# Design review of a nanobody against a RelE/StbE family toxin

The target was a bacterial addiction module toxin of the RelE/StbE family. Its binding site was a mostly helical surface bordered by strands, with hydrophobic side chains lying between charged ones.

Target sequence: MLEIELKKKFTKDLKKYILNQKIELEVFDLVVENLRNQIPLDKRFKDHALSGTYKGCRECHIKPDVLLVYRVKDNVLTLVRLGSHSELF

Starting nanobody (VHH) sequence: QVQLQESGGGLVQPGGSLRLSCAASGFPLILLDMSWVRQAPGEGREWVSTIEPGGGRTYYADSVEGRFTIARDNVKNTLYLLMDSLKSDDTAVYYCARILPGAIRGNYDYWGQGTQVTVSS

Numbering is sequential along each chain and follows no antibody scheme. All structures and binding outcomes here were predicted by computer, and none was measured.

In the starting model, the binder's CDR1 lay across the site, with Phe27 against target Asp29 and Pro28, Ile30, Leu31 and Leu32 covering target Ile4, Leu14, Ile18, Phe28 and Val32. In CDR3, Arg98 formed a salt bridge with target Asp29, and Pro101 rested on target Lys15 and Ile18. Framework residues Asn74 and Asn77 hydrogen-bonded to target Arg36. Each mutant was compared with the best design at that point, called the parent sequence.

## CDR1 and CDR3 beside target Asp29

G26A was predicted to weaken binding greatly. Gly26, in CDR1, had only brushed target Asp29 and Glu33, yet with alanine there the binder could not be placed reliably. Such light contacts did not explain the loss. Glycine can adopt backbone angles that other residues resist, and the loop may have depended on that.

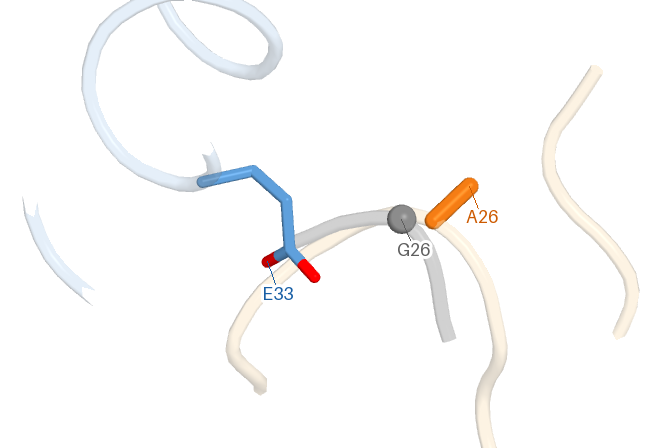
G26A near target Glu33, with the old side chain in gray, the new one in orange and the target's residues in blue. Only one of the repeated predictions is pictured each time, with dashes for its possible hydrogen bonds; the discussion ignores those that don't recur across predictions.

In the R98L mutant, predicted recognition of the target was poorer than in the parent sequence. Leucine could not replace the salt bridge between this CDR3 arginine and target Asp29, and no dependable binding arrangement emerged. The acidic side chain probably benefited from a positive partner, and Arg98 stayed.

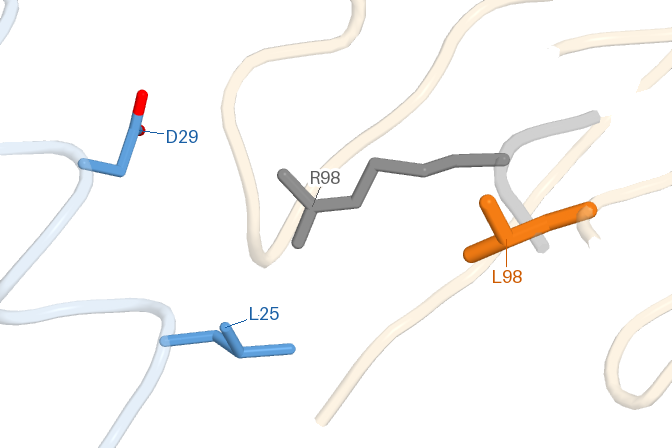
R98L with target Leu25 and Asp29.

## Loop residues around the edge of the site

Put simply, P28G with P53S was predicted to make the binder stick more tightly. In CDR1, Pro28 had rested against target Ile4, Val32 and Arg36, whereas glycine only skimmed Ile4, Glu33 and Arg36. In CDR2, the faint contact of position 53 moved from target Leu6 to Thr11 and Lys15. Removing the rigid prolines may have let the loops settle more comfortably, although neither mutation could be credited alone. Both entered the parent sequence.

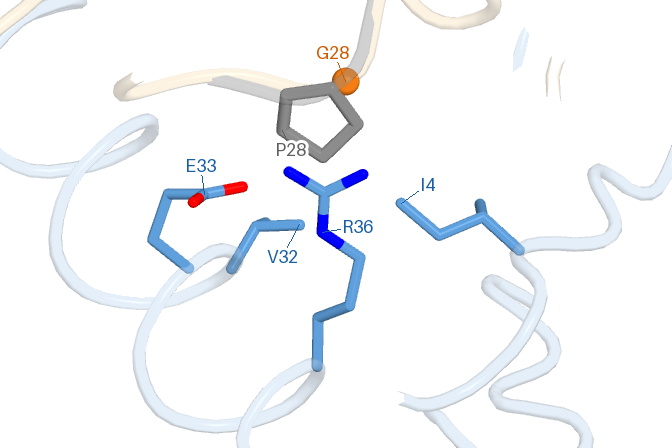
P28G with target Ile4, Val32, Glu33 and Arg36.

The outcome of N107G was a less stable modelled complex, and the mutation was dropped. Neither asparagine nor glycine at this CDR3 position kept steady contact with the target, so the contacts offered no explanation. An effect on the shape of the loop was possible.

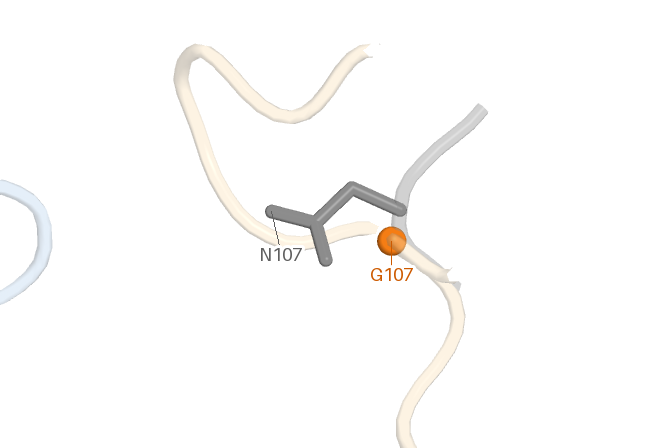
N107G, with no target residue near enough to be drawn.

G26A, now made in the parent sequence carrying Gly28 and Ser53, again weakened predicted binding greatly. The glycine had still been grazing target Asp29 and Glu33, and alanine again left the binder's position uncertain. A second glycine nearby in CDR1 apparently could not stand in for Gly26.

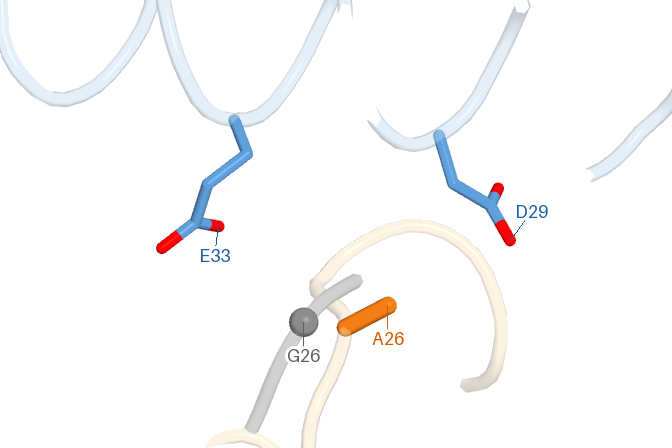
G26A with target Asp29 and Glu33.

In the mutant combining S53G and G54D, computed recognition was far poorer than in the parent sequence. These CDR2 residues had made only glancing contacts, Ser53 with target Thr11 and Lys15 and Gly54 with target Leu6. The mutant gave no reliable complex and was set aside. The pair may have reshaped the CDR2 turn, but their effects could not be separated.

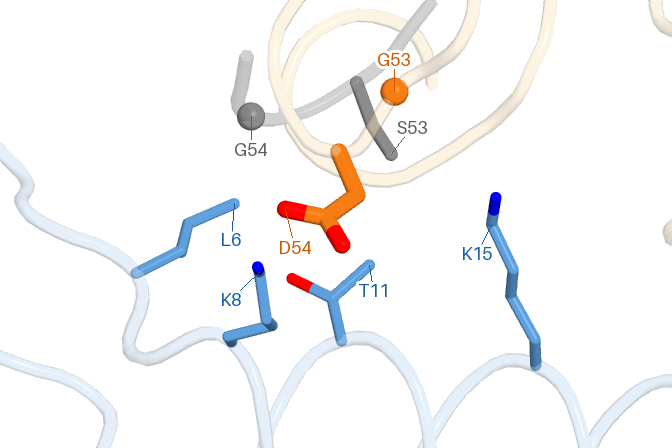
S53G and G54D with target Leu6, Lys8, Thr11 and Lys15.

## The helical face and its charged flanks

L32Y was predicted to make the binder hold the target more tightly. In the parent sequence, Leu32 of CDR1 only just reached target Leu14 and Ile18. Tyrosine instead lay against target Leu25 and Asp29 and hydrogen-bonded to Asp29. A ring tipped with a hydroxyl plausibly suited a spot where a hydrophobic side chain adjoined a carboxylate. Tyr32 was carried forward.

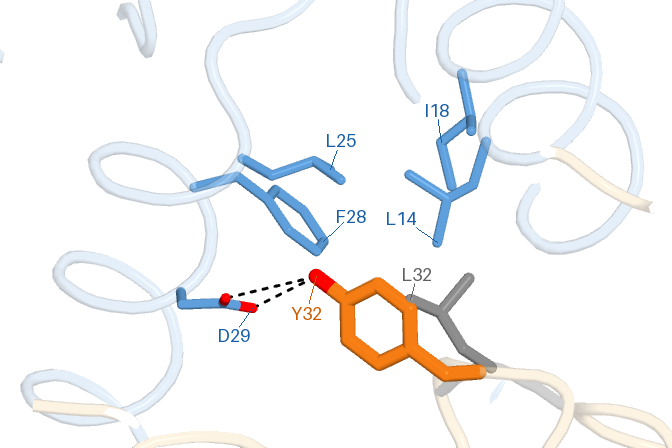
L32Y with target Leu14, Ile18, Leu25, Phe28 and Asp29.

G54E left the predicted stability of the complex about unchanged. Gly54 in CDR2 had lightly touched target Leu6 and Thr11, and glutamate made fuller contact with Thr11. Meanwhile binder Ile30 lost its packing against target Leu6, so the gain and loss may have cancelled. The position could evidently accept a long acidic side chain, but the parent sequence kept glycine.

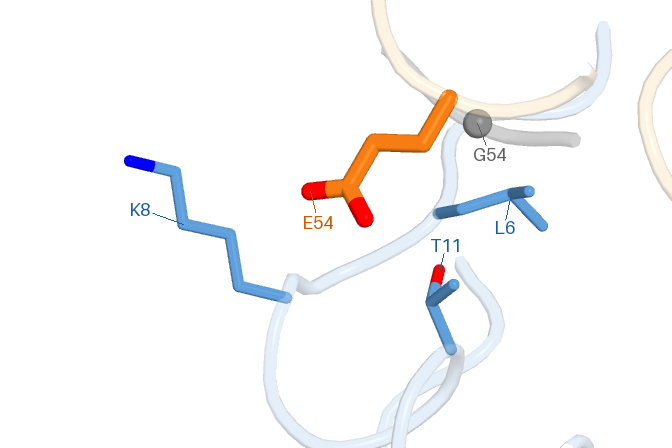
G54E with target Leu6, Lys8 and Thr11.

F27R weakened predicted binding and was not kept. Phe27 in CDR1 had lain against target Asp29, and arginine formed a salt bridge with that residue instead. Binder Tyr32 also gained contact with target Ile18, but binder Arg98 lost its own bridge to Asp29. The arginines appeared to compete for the carboxylate, so the mutant gave up aromatic packing merely to relocate a charge pair.

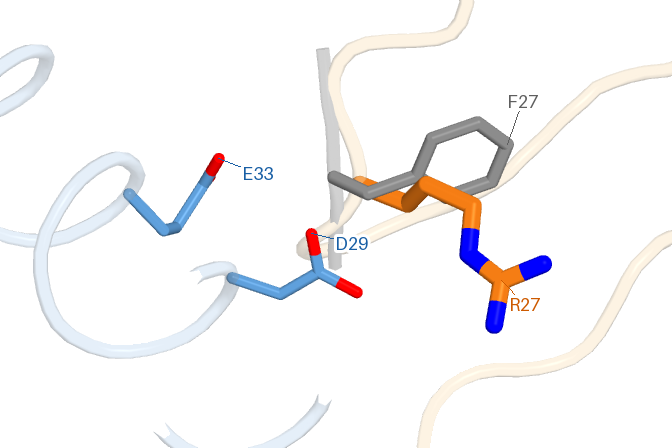
F27R with target Asp29 and Glu33.

With D33N and P101S together, predicted recognition fell far below that of the parent sequence. Asp33 in CDR1 had formed a salt bridge with target Lys15, and Pro101 in CDR3 had sat against target Ile18. The mutant could not be positioned with confidence. Losing the charge, the nonpolar ring or both probably loosened the hold on this helix, and neither mutation was retained.

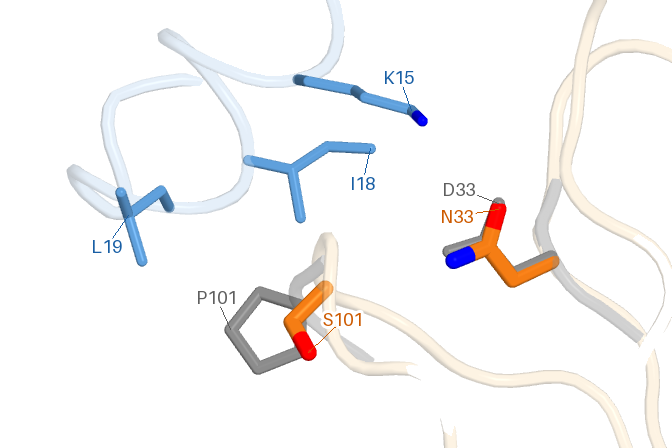
D33N and P101S laid onto the pose of the parent sequence, with target Lys15, Ile18 and Leu19.

In plain terms, Y32G was expected to make the binder stick far less tightly. Glycine removed both the ring that met target Leu25 and Asp29 and the hydroxyl available for hydrogen bonding, and no trustworthy complex remained. Tyrosine thus ranked above both leucine and glycine at this CDR1 position, which suggested that bulk mattered and that a polar tip added to its value.

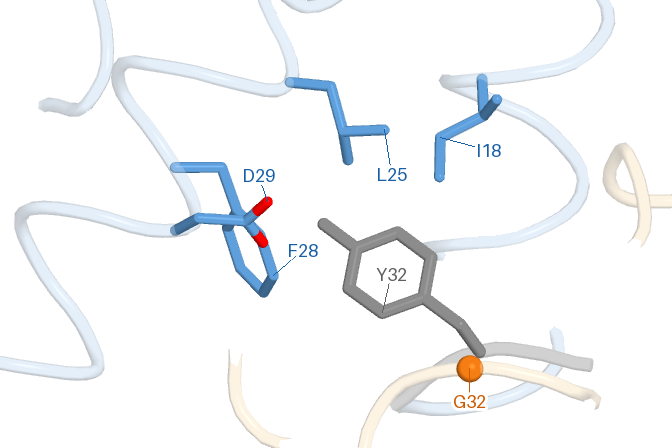
Y32G with target Ile18, Leu25, Phe28 and Asp29.

## CDR1 near target Ile4 and Arg36

The combined outcome of G28Q and D33G was to destabilize the modelled complex. Where binder Gly28 had made only light contact, glutamine pressed against target Ile4 and Arg36 and hydrogen-bonded to Arg36. Framework Asn74 also gained a backbone hydrogen bond to that arginine. Binder Gly33, however, had no steady contact in place of the salt bridge to target Lys15. That loss may have outweighed the gains, although Gln28 was never assessed alone. The parent sequence was unchanged.

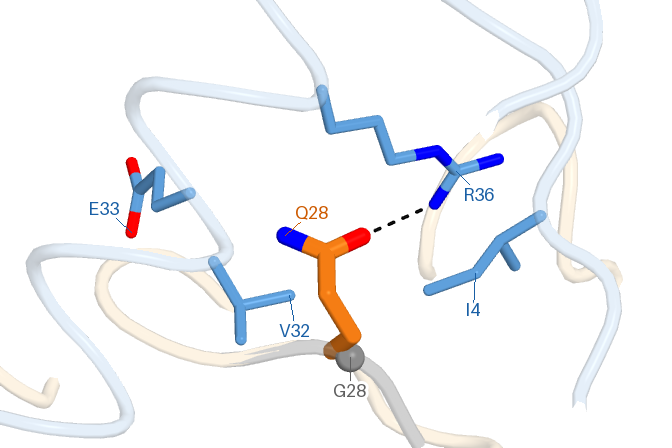
G28Q with target Ile4, Val32, Glu33 and Arg36.

I30W was computed to weaken binding. Tryptophan preserved this CDR1 residue's contacts with target Ile4 and Leu6 and extended to Arg36, while binder Leu31 picked up target Phe10. The added contacts did not account for the result. The large ring may have fitted the strand surface less comfortably than isoleucine, which was retained.

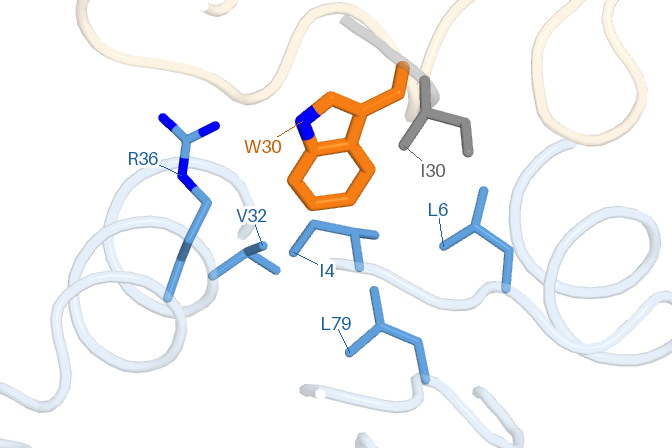
I30W with target Ile4, Leu6, Val32, Arg36 and Leu79.

## CDR2 and the target's lysines

Put simply, S53K made the binder stick far less tightly in the prediction. Ser53 had sat just within reach of target Thr11 and Lys15, and the lysine mutant had no well-defined placement. A long, positive side chain may have been crowded there or repelled by Lys15. Serine stayed.

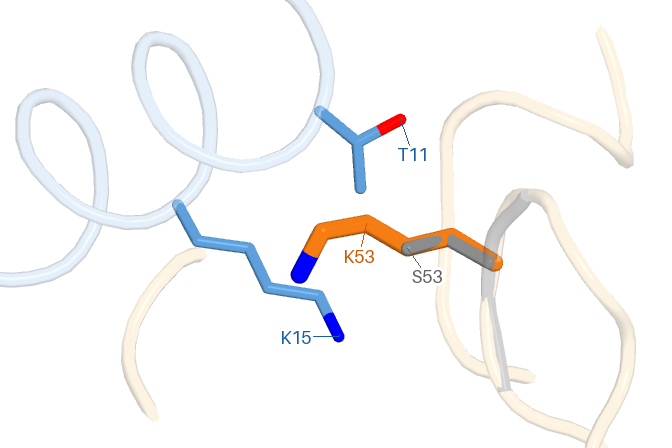
S53K laid onto the pose of the parent sequence, with target Thr11 and Lys15.

The outcome of G55D was a much more stable predicted complex. Binder Gly55 had made no steady contact, while aspartate came into slight contact with target Lys8. No salt bridge was seen, and so small a contact did not by itself explain the size of the gain. Longer-range attraction to the lysine or a steadier CDR2 turn may have contributed. Asp55 joined the parent sequence.

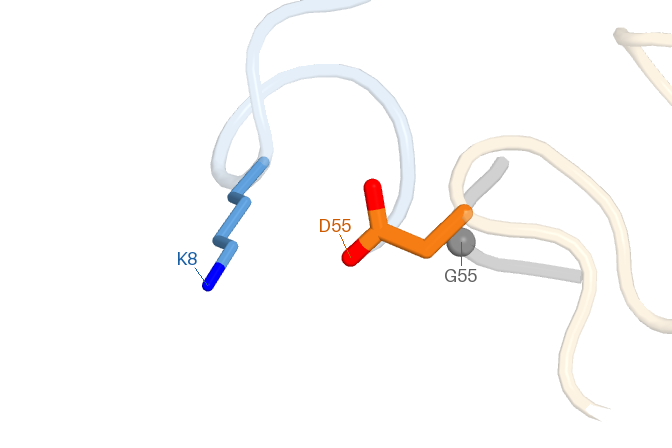
G55D with target Lys8.

R57T had essentially no effect on predicted binding and was not adopted. Neither side chain at this CDR2 position engaged the target steadily. Because removing a positive charge here brought no benefit, the effect of Asp55 seemed more likely to be local than a matter of the binder's net charge.

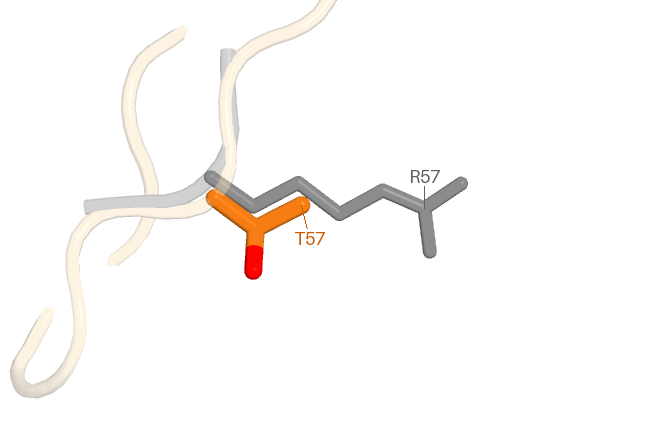
R57T, with no target residue close enough to be shown.

## CDR1 across the hydrophobic centre and its borders

In the mutant carrying G26Y and L31V, predicted recognition was poorer than in the parent sequence. Binder Tyr26 grazed target Asp29 and Glu33 much as glycine had. Binder Leu31 had spanned target Leu6 and Phe28, but the shorter valine reached only Phe28, and the bridge from binder Asp33 to target Lys15 disappeared. Either mutation could have been responsible, and both were dropped. Since this mutant fared less badly than G26A had, side-chain size alone was unlikely to explain the preference at position 26.

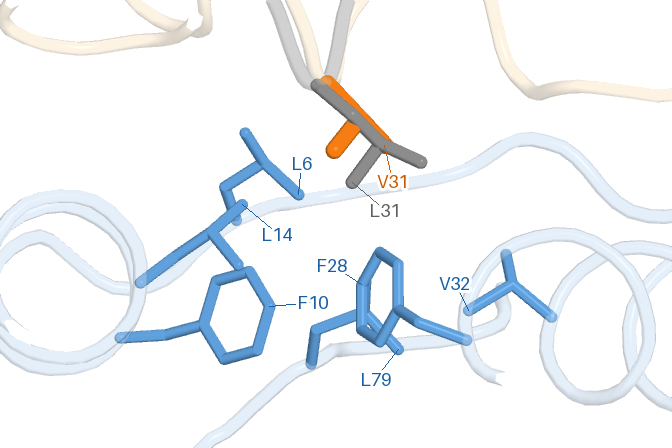
L31V with target Leu6, Phe10, Leu14, Phe28, Val32 and Leu79.

Y32Q together with G54V was predicted to make the binder grip far less tightly. Binder Tyr32 had supplied packing against target Leu25 and Asp29 and a hydrogen bond to the latter, while Gly54 in CDR2 had only brushed target Leu6. No reliable arrangement was found for the mutant. Given the results for Y32G and G54E, loss of the ring was the likelier cause, though a branched valine might also have strained the turn.

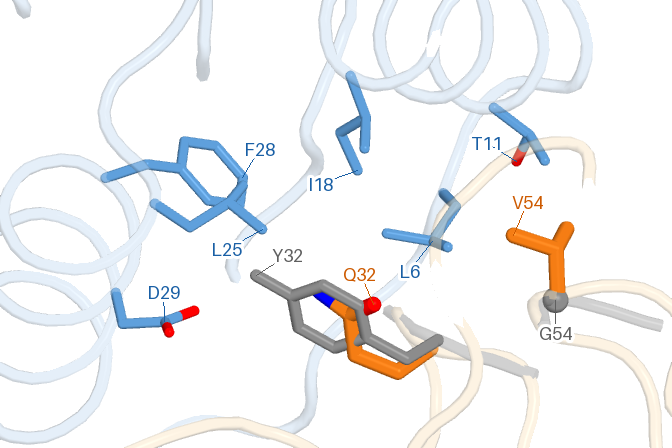
Y32Q and G54V laid onto the pose of the parent sequence, with target Leu6, Thr11, Ile18, Leu25, Phe28 and Asp29.

L31A with D33Y greatly destabilized the modelled complex, leaving the binder's placement unresolved. Alanine was probably too short to replace Leu31 against target Leu6 and Phe28, and tyrosine lacked the charge that had paired Asp33 with target Lys15. The share due to each mutation was unknown, and neither was kept.

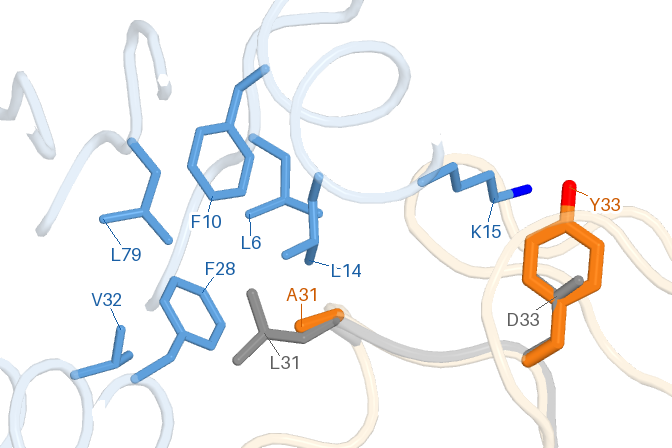
L31A and D33Y laid onto the pose of the parent sequence, with target Leu6, Phe10, Leu14, Lys15, Phe28, Val32 and Leu79.

## The interface as a whole

The best design of the series carried P28G, L32Y, P53S and G55D. Its predicted binding was far better than that of the starting nanobody, and its interface was modelled with confidence.

Final sequence: QVQLQESGGGLVQPGGSLRLSCAASGFGLILYDMSWVRQAPGEGREWVSTIESGDGRTYYADSVEGRFTIARDNVKNTLYLLMDSLKSDDTAVYYCARILPGAIRGNYDYWGQGTQVTVSS

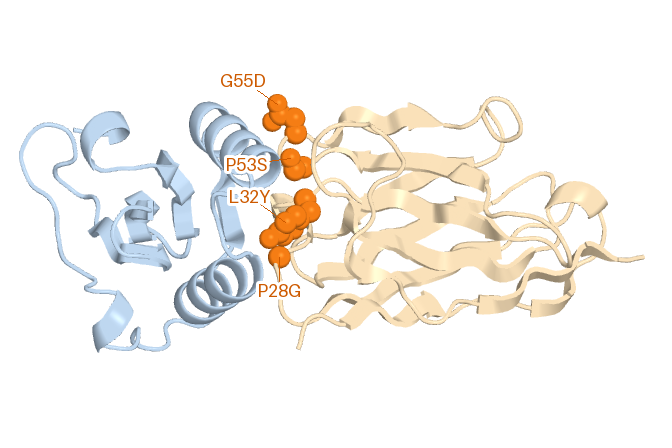
The whole final complex, with the target in pale blue, the binder in pale orange and the side chains that differ from the start as orange spheres.

The predictions favored a binder that covered the target's hydrophobic surface with CDR1 and paired with the charges on either side. Medium-sized aliphatic residues suited the centre, with binder Ile30 on target Ile4 and Leu6 and binder Leu31 on target Leu6 and Phe28. Target Asp29 was best served by the binder's aromatic Phe27, positive Arg98 and hydrogen-bonding Tyr32, whose ring also covered target Leu25. On the other flank, binder Asp33 paired with target Lys15, while the nonpolar Leu100 and Pro101 of CDR3 covered target Ile18. Support for Leu31, Asp33 and Pro101 came only from contacts and double mutants, and Leu100 was never varied.

Around this core, the predictions favored glycine at binder position 26, Gly28 and Ser53 as a pair, and aspartate at 55 near target Lys8, while Glu54 and Thr57 made little difference. They argued against a competing arginine at binder position 27, tryptophan at 30 and lysine at 53, and against removing the ring at 32 or the charges at 33 and 98. Contacts alone were an incomplete guide, since some mutants gained them and ranked lower, and replacing binder Asn107 with glycine weakened predicted binding from outside the interface.